Target, small ribosomal subunit protein uS10 from Neorickettsia: MKKIRIKLKSFDSGILHRSTKEIVMAAKRNGALVSGPIPLPTRVSRYTVNKSPHVDKKSREQFQLAVHKCLLELSSFNAHLLSTFTNFQLPAGVDISVEVRDE

Starting design, an 83-residue minibinder: MSVEELGRALGRRAAEESAGMAELFREQIERASDFEAYYEIVRDEADADWLEEIRRLVPDPEERRELMRVRWETLVEEMRAAE

Computed backbone of the complex, before any changes:
């Protein structure tokens, strides 16, 4: 049995959640069974950045970047659903990864 | 900190991070994957650094599985309560 696994990620959790909702609604309209959304653990990346290139290292500033991720799986789907997702309009700042799994 | 305490803390954090999906999550809860399916997905898709930190904190595989079960159950409970 094949499943479509869709992973979404964004630095903006609001955009991520709205986009996820749109995908779930589109999948349901096309008759697919939707599992999820499942929130994935948030990766927090830390960067050290000098406030000025001419200032010593003691004036460094750290940033935290959170990449918000969620995942959903679709089953009981057809080729029309796949083509729908290739044409799906997502806001800027959302990254989508679509994978077909055999199981 | 016990496996249960850590699992609940991680689950509450996950729920806070996902609060914007609470409405959608409640709609799907009857169709939500059971713990076994959820755990497989996290093991496959979570960042390697995150997974390695969990292994470091809870080295025993059976305790780690229980940690992830408690995390999942707490997340579900928190999202249901967010009505």
């Amino acid at each position: 049995m094949k499943k479509i696994r869709i992973k979404l990620k964004s630095f903006d959790s609001g955009i991520l959640h709205r986009s996820t909702k749109e995908i779930v609604m589109a999948a349901k309209r096309n008759g697919a069974l939707v599992s999820g959304p499942i929130p994935l653990p948030t990766r927090v990346s830390r960067y050290t950045v000098n406030k000025s290139p001419h200032v010593d290292k003691k004036s460094r500033e750290q940033f935290q970047l959170a990449v918000h991720k969620c995942l959903l799986e679709l089953s009981s789907f057809n080729a029309h659903l796949l083509s729908t997702f290739t044409n799906f309009q997502l806001p800027a700042g959302v990254d989508i990864s679509v994978e077909v799994r055999d199981e | 900190m016990s496996v249960e305490e850590l699992g609940r803390a991680l689950g509450r954090r996950a729920a806070e991070e996902s609060a914007g999906m609470a409405e959608l999550f409640r709609e799907q809860i009857e169709r939500a994957s059971d713990f076994e399916a959820y755990y497989e997905i996290v093991r496959d898709e979570a960042d390697a650094d995150w997974l390695e930190e969990i292994r470091r904190l809870v080295p025993d595989p059976e305790e780690r599985r229980e940690l992830m079960r408690v995390r999942w159950e707490t997340l579900v409970e928190e999202m249901r309560a967010a009505e």

The site centered on the target's G36 to T42 loop, a largely nonpolar stretch containing P37, I38, P39, L40 and P41. It was flanked by a target helix carrying H17, T20, K21 and V24, and by strands carrying C70, L71 and the basic residues R5, K7, R43 and K69. All structures and binding outcomes here were predicted in silico, not measured.

Each variant was made from the best design so far, called the reference, and compared with it. Below, target residues are marked as such; all others belong to the binder.

S18Y enlarged a helix 1 serine that rested against target P39. It yielded a binder predicted to grip the target about as firmly as the starting design, which remained the reference. The tyrosine kept that contact, reached target K69 and hydrogen-bonded to the backbone of target L40 and K69. Meanwhile M21 lost target P39, which may have offset the additions.

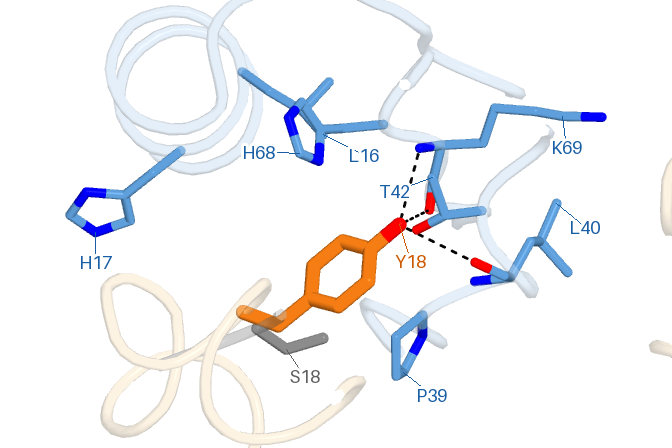
S18Y near target P39, L40 and K69, with the old side chain gray, the new one orange and target residues blue. Each close-up shows one of several predicted models, with close polar atoms joined by dashes; the description keeps to bonds found in a majority of the models.

M21H + E45M changed a loop methionine lying against target H17, P37, P39 and C70, and a helix 3 glutamate salt-bridged to target R5 and K7. The predicted outcome was a large loss of affinity. The binder could not be placed reliably. Losing either the flexible nonpolar side chain or the charge pairing could have been responsible.

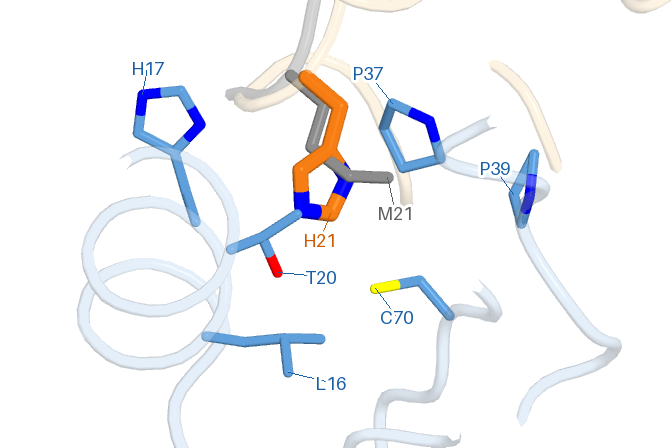
M21H with target H17, P37, P39 and C70.

S18T + A46R altered two small residues, which touched target P39 and P41 respectively. Predicted affinity went down. No dependable bound structure emerged, so any explanation is tentative, but an arginine in this loop may have been unwelcome near the target's basic strands.

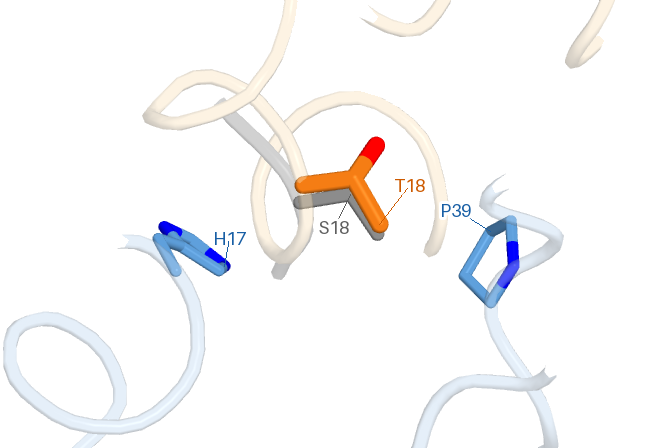
S18T with target H17 and P39.

S33P replaced a serine in the loop between helices 2 and 3 that had no lasting contact with the target. In the modelled complex it was a strongly affinity-enhancing change, and it became the reference. The proline settled against target I38. Nearby, Q28 gained hydrogen bonds to target K28 and the target V34 backbone, plus contact with target P37, although E17 lost its bond to target T42. Proline offers a nonpolar ring and restricts the backbone, so it probably both covered the isoleucine and steadied the loop.

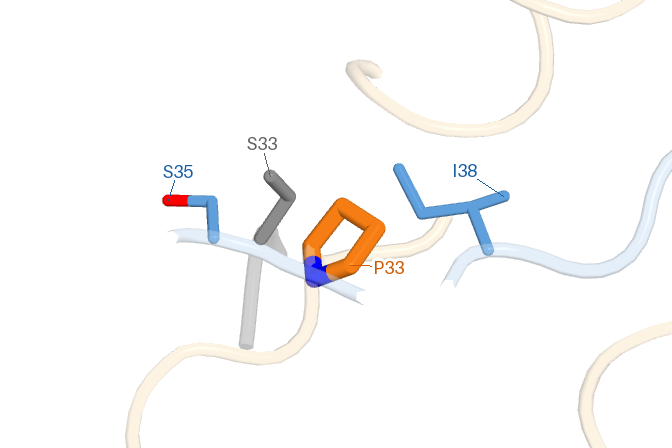
S33P with target S35 and I38.

L10R + W50V changed a helix 1 leucine with no regular target partner and a helix 4 tryptophan lying on target P41 and T42. This binder was predicted to bind more tightly, and both mutations were carried forward. R10 stayed off the interface, while V50 touched target P41 and R43. E17 regained its bond to target T42 and the E45 backbone bonded to target K69, though D44 lost a salt bridge to target R5. The smaller valine may have let the binder seat better, but its effect was not separated from that of L10R.

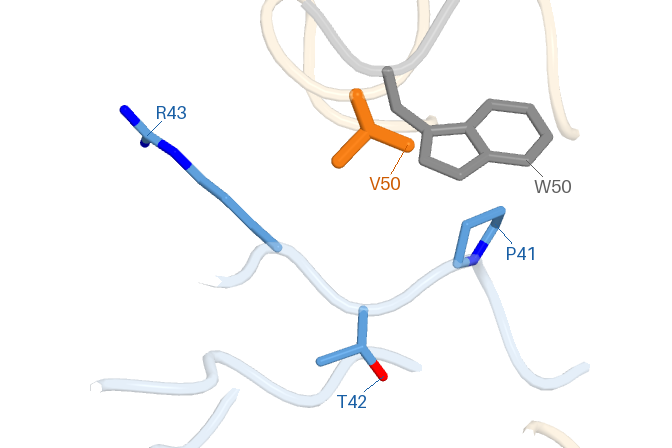
W50V with target P41, T42 and R43.

Q28M + P33S removed the helix 2 glutamine bonded to target K28 and V34, along with the proline on target I38. The resulting binder was expected to grip far less firmly than the reference, and its position on the target was uncertain. Undoing the proline plausibly cost its earlier benefit, and methionine could not have reproduced the amide's hydrogen bonds.

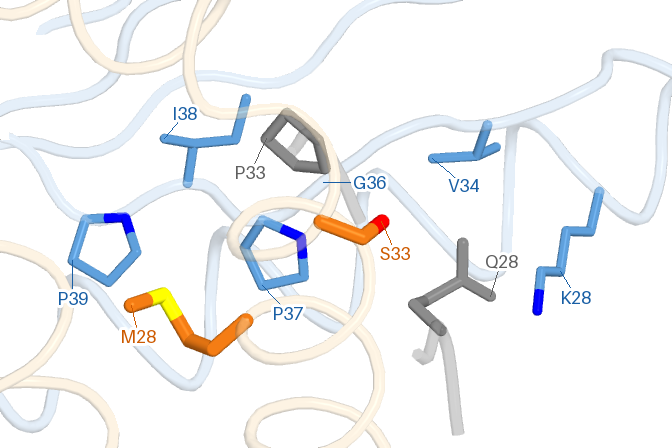
Q28M + P33S laid onto the earlier design's pose, with target K28, V34, P37 and I38.

R56E + L75V reversed a helix 4 charge that had no steady target contact and shortened a helix 5 leucine resting on target P39. The prediction was a loss of affinity. E56 also found no partner, and V75 only grazed the proline. Reduced reach was one likely cause, though the charge reversal could have affected the binder's own fold.

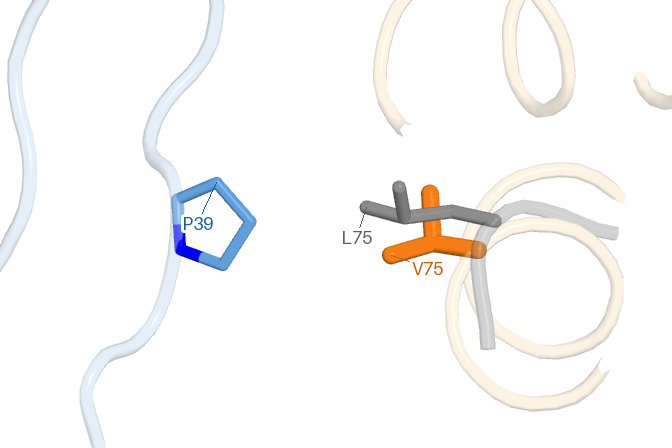
L75V with target P39.

L24F + D44E changed a helix 2 leucine nestled among target T20, K21, V24 and P37, and a helix 3 aspartate just within reach of target R5. Computed affinity fell sharply. E44 formed a salt bridge to that arginine, but F24 kept only target K21 and V24, and Q28 lost its bonds to target K28 and V34. The rigid ring probably fitted poorly between the target's helix and loop, disturbing the glutamine one turn away.

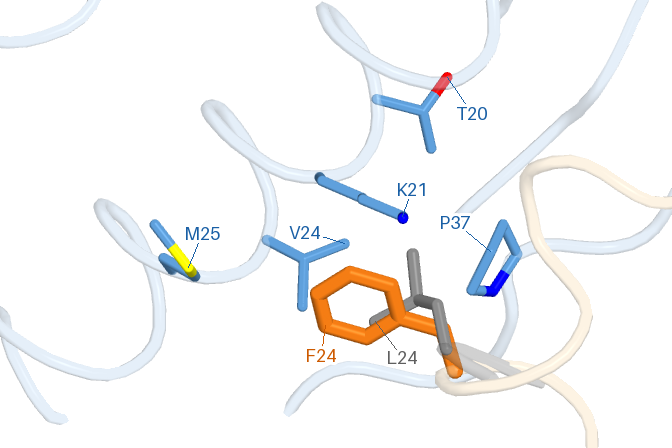
L24F with target T20, K21, V24 and P37.

A32T + E83Q altered the loop residue before P33 and the binder's C-terminal residue, neither in sustained contact with the target. The pair was modelled as affinity-enhancing and became part of the reference. Neither new side chain engaged the target, but Q28 and the R31 backbone both gained hydrogen bonds to the backbone of target G36, while V42 left target P41. Threonine may have adjusted the loop's shape, although the contacts did not show which mutation mattered.

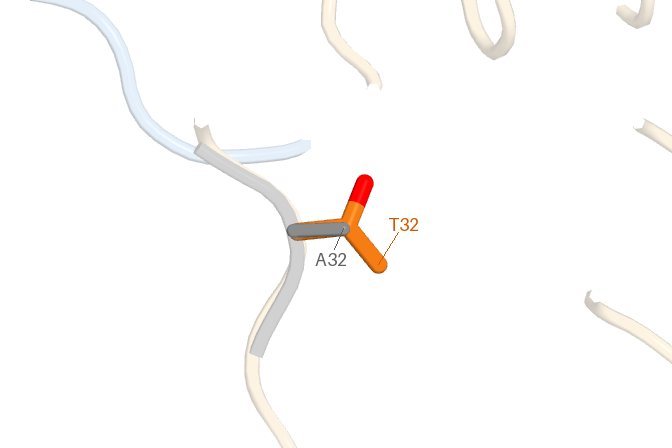
A32T, with no target residue close enough to be drawn.

S18A took the hydroxyl off a serine that by now only brushed target H17 and P39. The variant was predicted to bind much like the reference and was not kept. Alanine sat against target P39; R31 gained contacts with target S35, while Q28 lost its bonds to the target backbone. Together with S18Y, this suggested that position 18 tolerated quite different sizes.

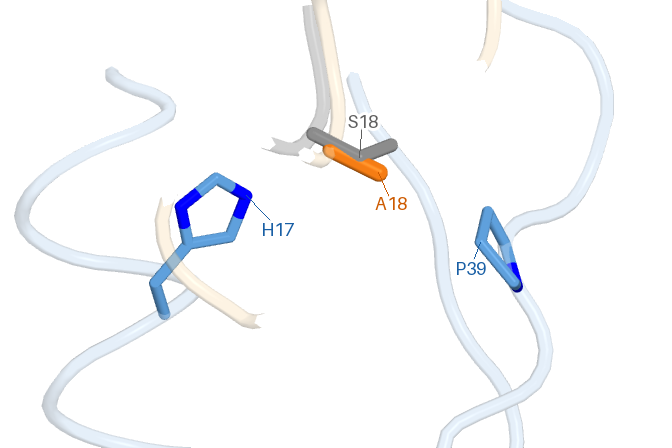
S18A with target H17 and P39.

R31N replaced a loop arginine that leaned on target V34 and shared a backbone hydrogen bond with target G36. It gave a binder expected to grip about as firmly, so the reference stood. N31 gave up the valine contact, kept the backbone bond and added another from its backbone to target S35. The main chain seemed to matter more here than the arginine side chain.

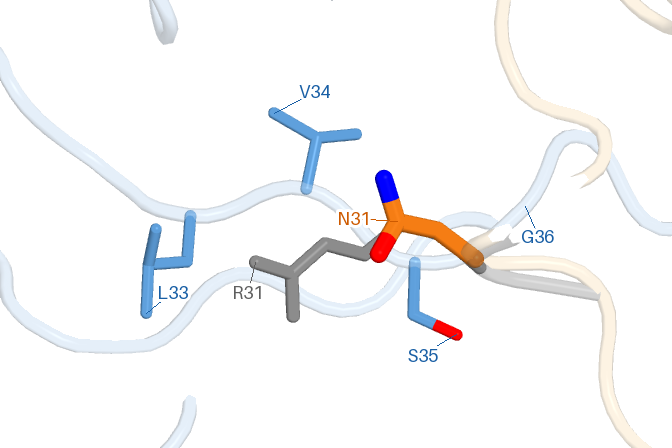
R31N with target V34, S35 and G36.

M21N + V50T put polar groups in place of the methionine on target H17, P37 and C70 and the valine on target P41 and R43. The predicted result was a large loss of affinity. N21 no longer reached target C70, T50 lost target R43, and Q28 lost its bonds to the target backbone. Either substitution could have weakened the nonpolar packing.

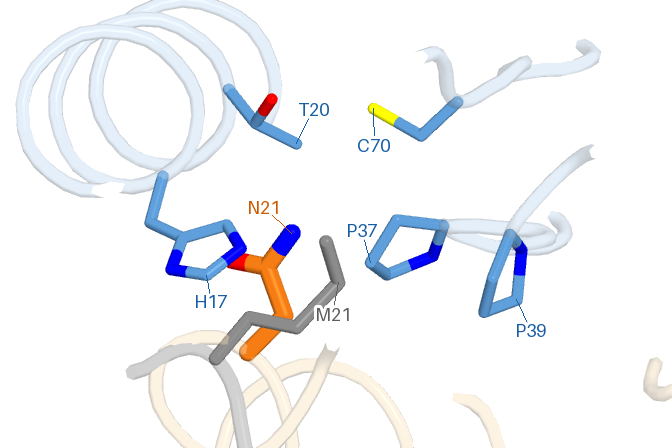
M21N with target H17, P37 and C70.

F25W + R71K changed two marginal contacts: a helix 2 phenylalanine near target P37 and P39, and a helix 5 arginine near target P41. Modelled affinity dropped. K71 remained marginal, while W25 pressed against target G36 and P37. Q28 lost its packing on those same residues and its bond to target V34, suggesting that the larger ring competed with it for space.

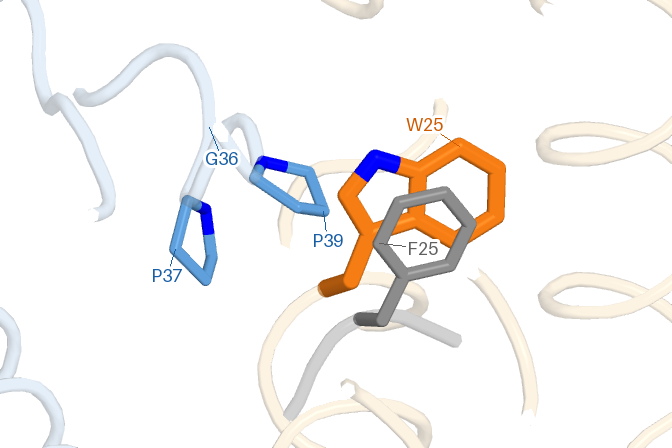
F25W with target G36, P37 and P39.

Q28D + E45L replaced the glutamine bonded to target K28, V34 and G36 and the glutamate paired with target R5 and K7. In the computed complex this was a strongly affinity-reducing change. D28 scarcely reached target K21, and L45 only skimmed target K69. Aspartate is shorter than glutamine and lacks its hydrogen bond donor, and leucine cannot form salt bridges, so both may have contributed.

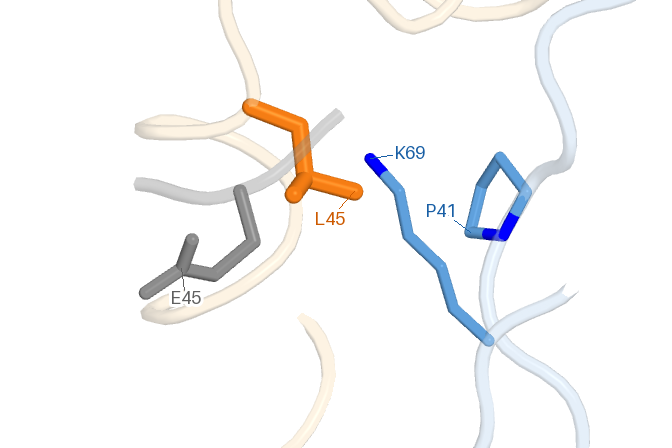
E45L with target P41 and K69, the old binder laid onto the new pose.

R31I + I41V changed the loop arginine at target V34 and G36 and a helix 3 isoleucine touching target L71. This binder was predicted to bind far more loosely. It shifted on the target, with I31 against target S35 and V41 against target R5, K7, L40 and L71. The backbone bond to target G36 disappeared, as did the bonds from E17 to target T42 and from Q28 to target K28. Since asparagine had been tolerated at 31, a branched side chain may have distorted the loop, though trimming I41 could also have caused the shift.

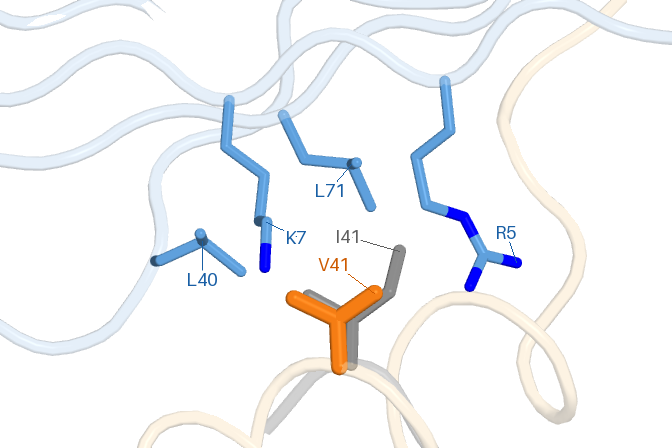
I41V with target R5, K7, L40 and L71, the old binder laid onto the new pose.

E17N + R71F exchanged the helix 1 glutamate bonded to target T42 and the arginine at the edge of target P41. The pair yielded a binder with a much weaker predicted grip. F71 lay against the proline, while N17 touched target H68 and bonded through its backbone to target H17. These contacts apparently did not make up for losing the target T42 bond and Q28's bonds to the target backbone.

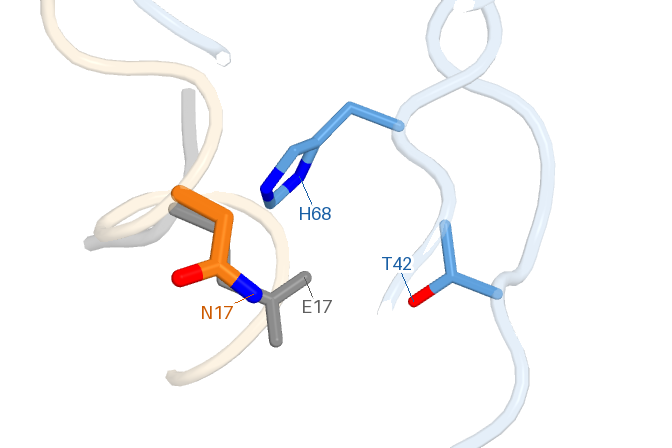
E17N with target T42 and H68.

M21D + A46S changed the methionine on target H17, P37 and C70 and a loop alanine lightly touching target P41 and K69. The computed outcome was a large loss of affinity. The binder moved, leaving D21 in faint contact with target S13 and H68 and S46 without a stable partner. A short, charged side chain probably suited the methionine's largely nonpolar site poorly, in line with the polar replacements tried earlier.

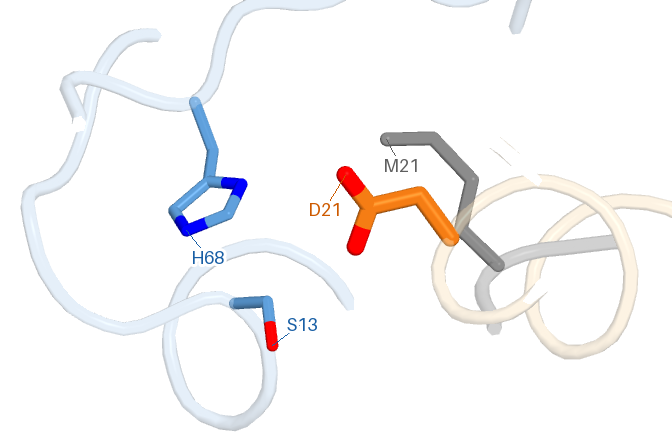
M21D with target S13 and H68, the old binder laid onto the new pose.

Y38L + D49Y replaced a helix 3 tyrosine on target I38 and a helix 4 aspartate salt-bridged to target R43. Predicted affinity went down steeply. Both new residues touched the same partners as before, but the salt bridge was gone. Its loss was a plausible cause, as was poorer coverage of the isoleucine by the smaller leucine.

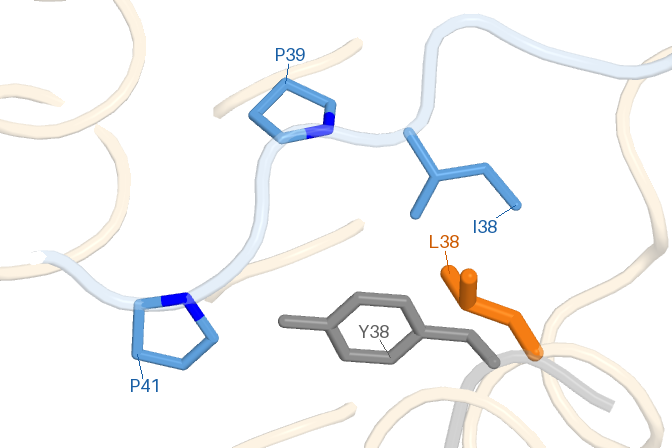
Y38L with target I38, P39 and P41.

The best design overall carried L10R + A32T + S33P + W50V + E83Q. It was predicted to bind far better than the starting design, with a confidently modelled interface.

Final sequence: MSVEELGRARGRRAAEESAGMAELFREQIERTPDFEAYYEIVRDEADADVLEEIRRLVPDPEERRELMRVRWETLVEEMRAAQ

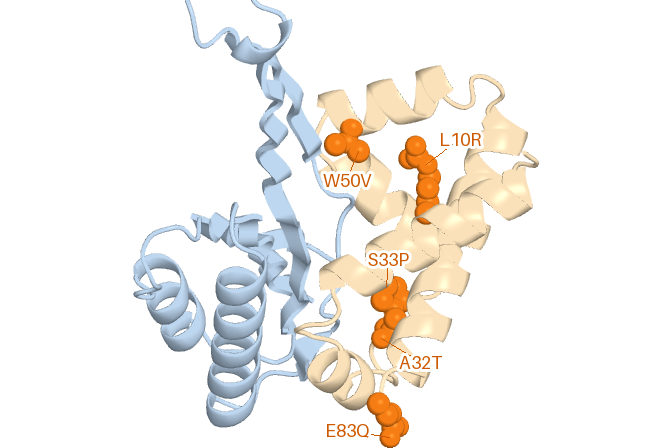
The whole final complex, with the target pale blue, the binder pale orange and side chains that differ from the start as orange spheres.

For this target, the predictions favored a binder that followed the loop around target G36 to I38 closely. The clearest evidence was for proline at 33, against target I38. Beside it, glutamine at 28 and the backbone at 31 hydrogen-bonded to the target's main chain. Nonpolar side chains of the right size carried the packing: M21 and L24 between the target's helix and loop, Y38 on target I38, I41 on target L71, a compact V50 on target P41 and L75 on target P39. Acidic residues met the basic strands, with E45 at target R5 and K7, D47 at target K69 and D49 at target R43, while E17 bonded to target T42.

The predictions disfavored variants with polar residues at 21, larger aromatics at 24 or 25, replacements for Q28, shorter side chains at 17 or 75, no acid at 45 or 49, or R31I + I41V. Those mutations all came in pairs, so their individual costs remained inferences. Positions 18 and 31 allowed some variation, but extra contacts there did not by themselves raise predicted affinity.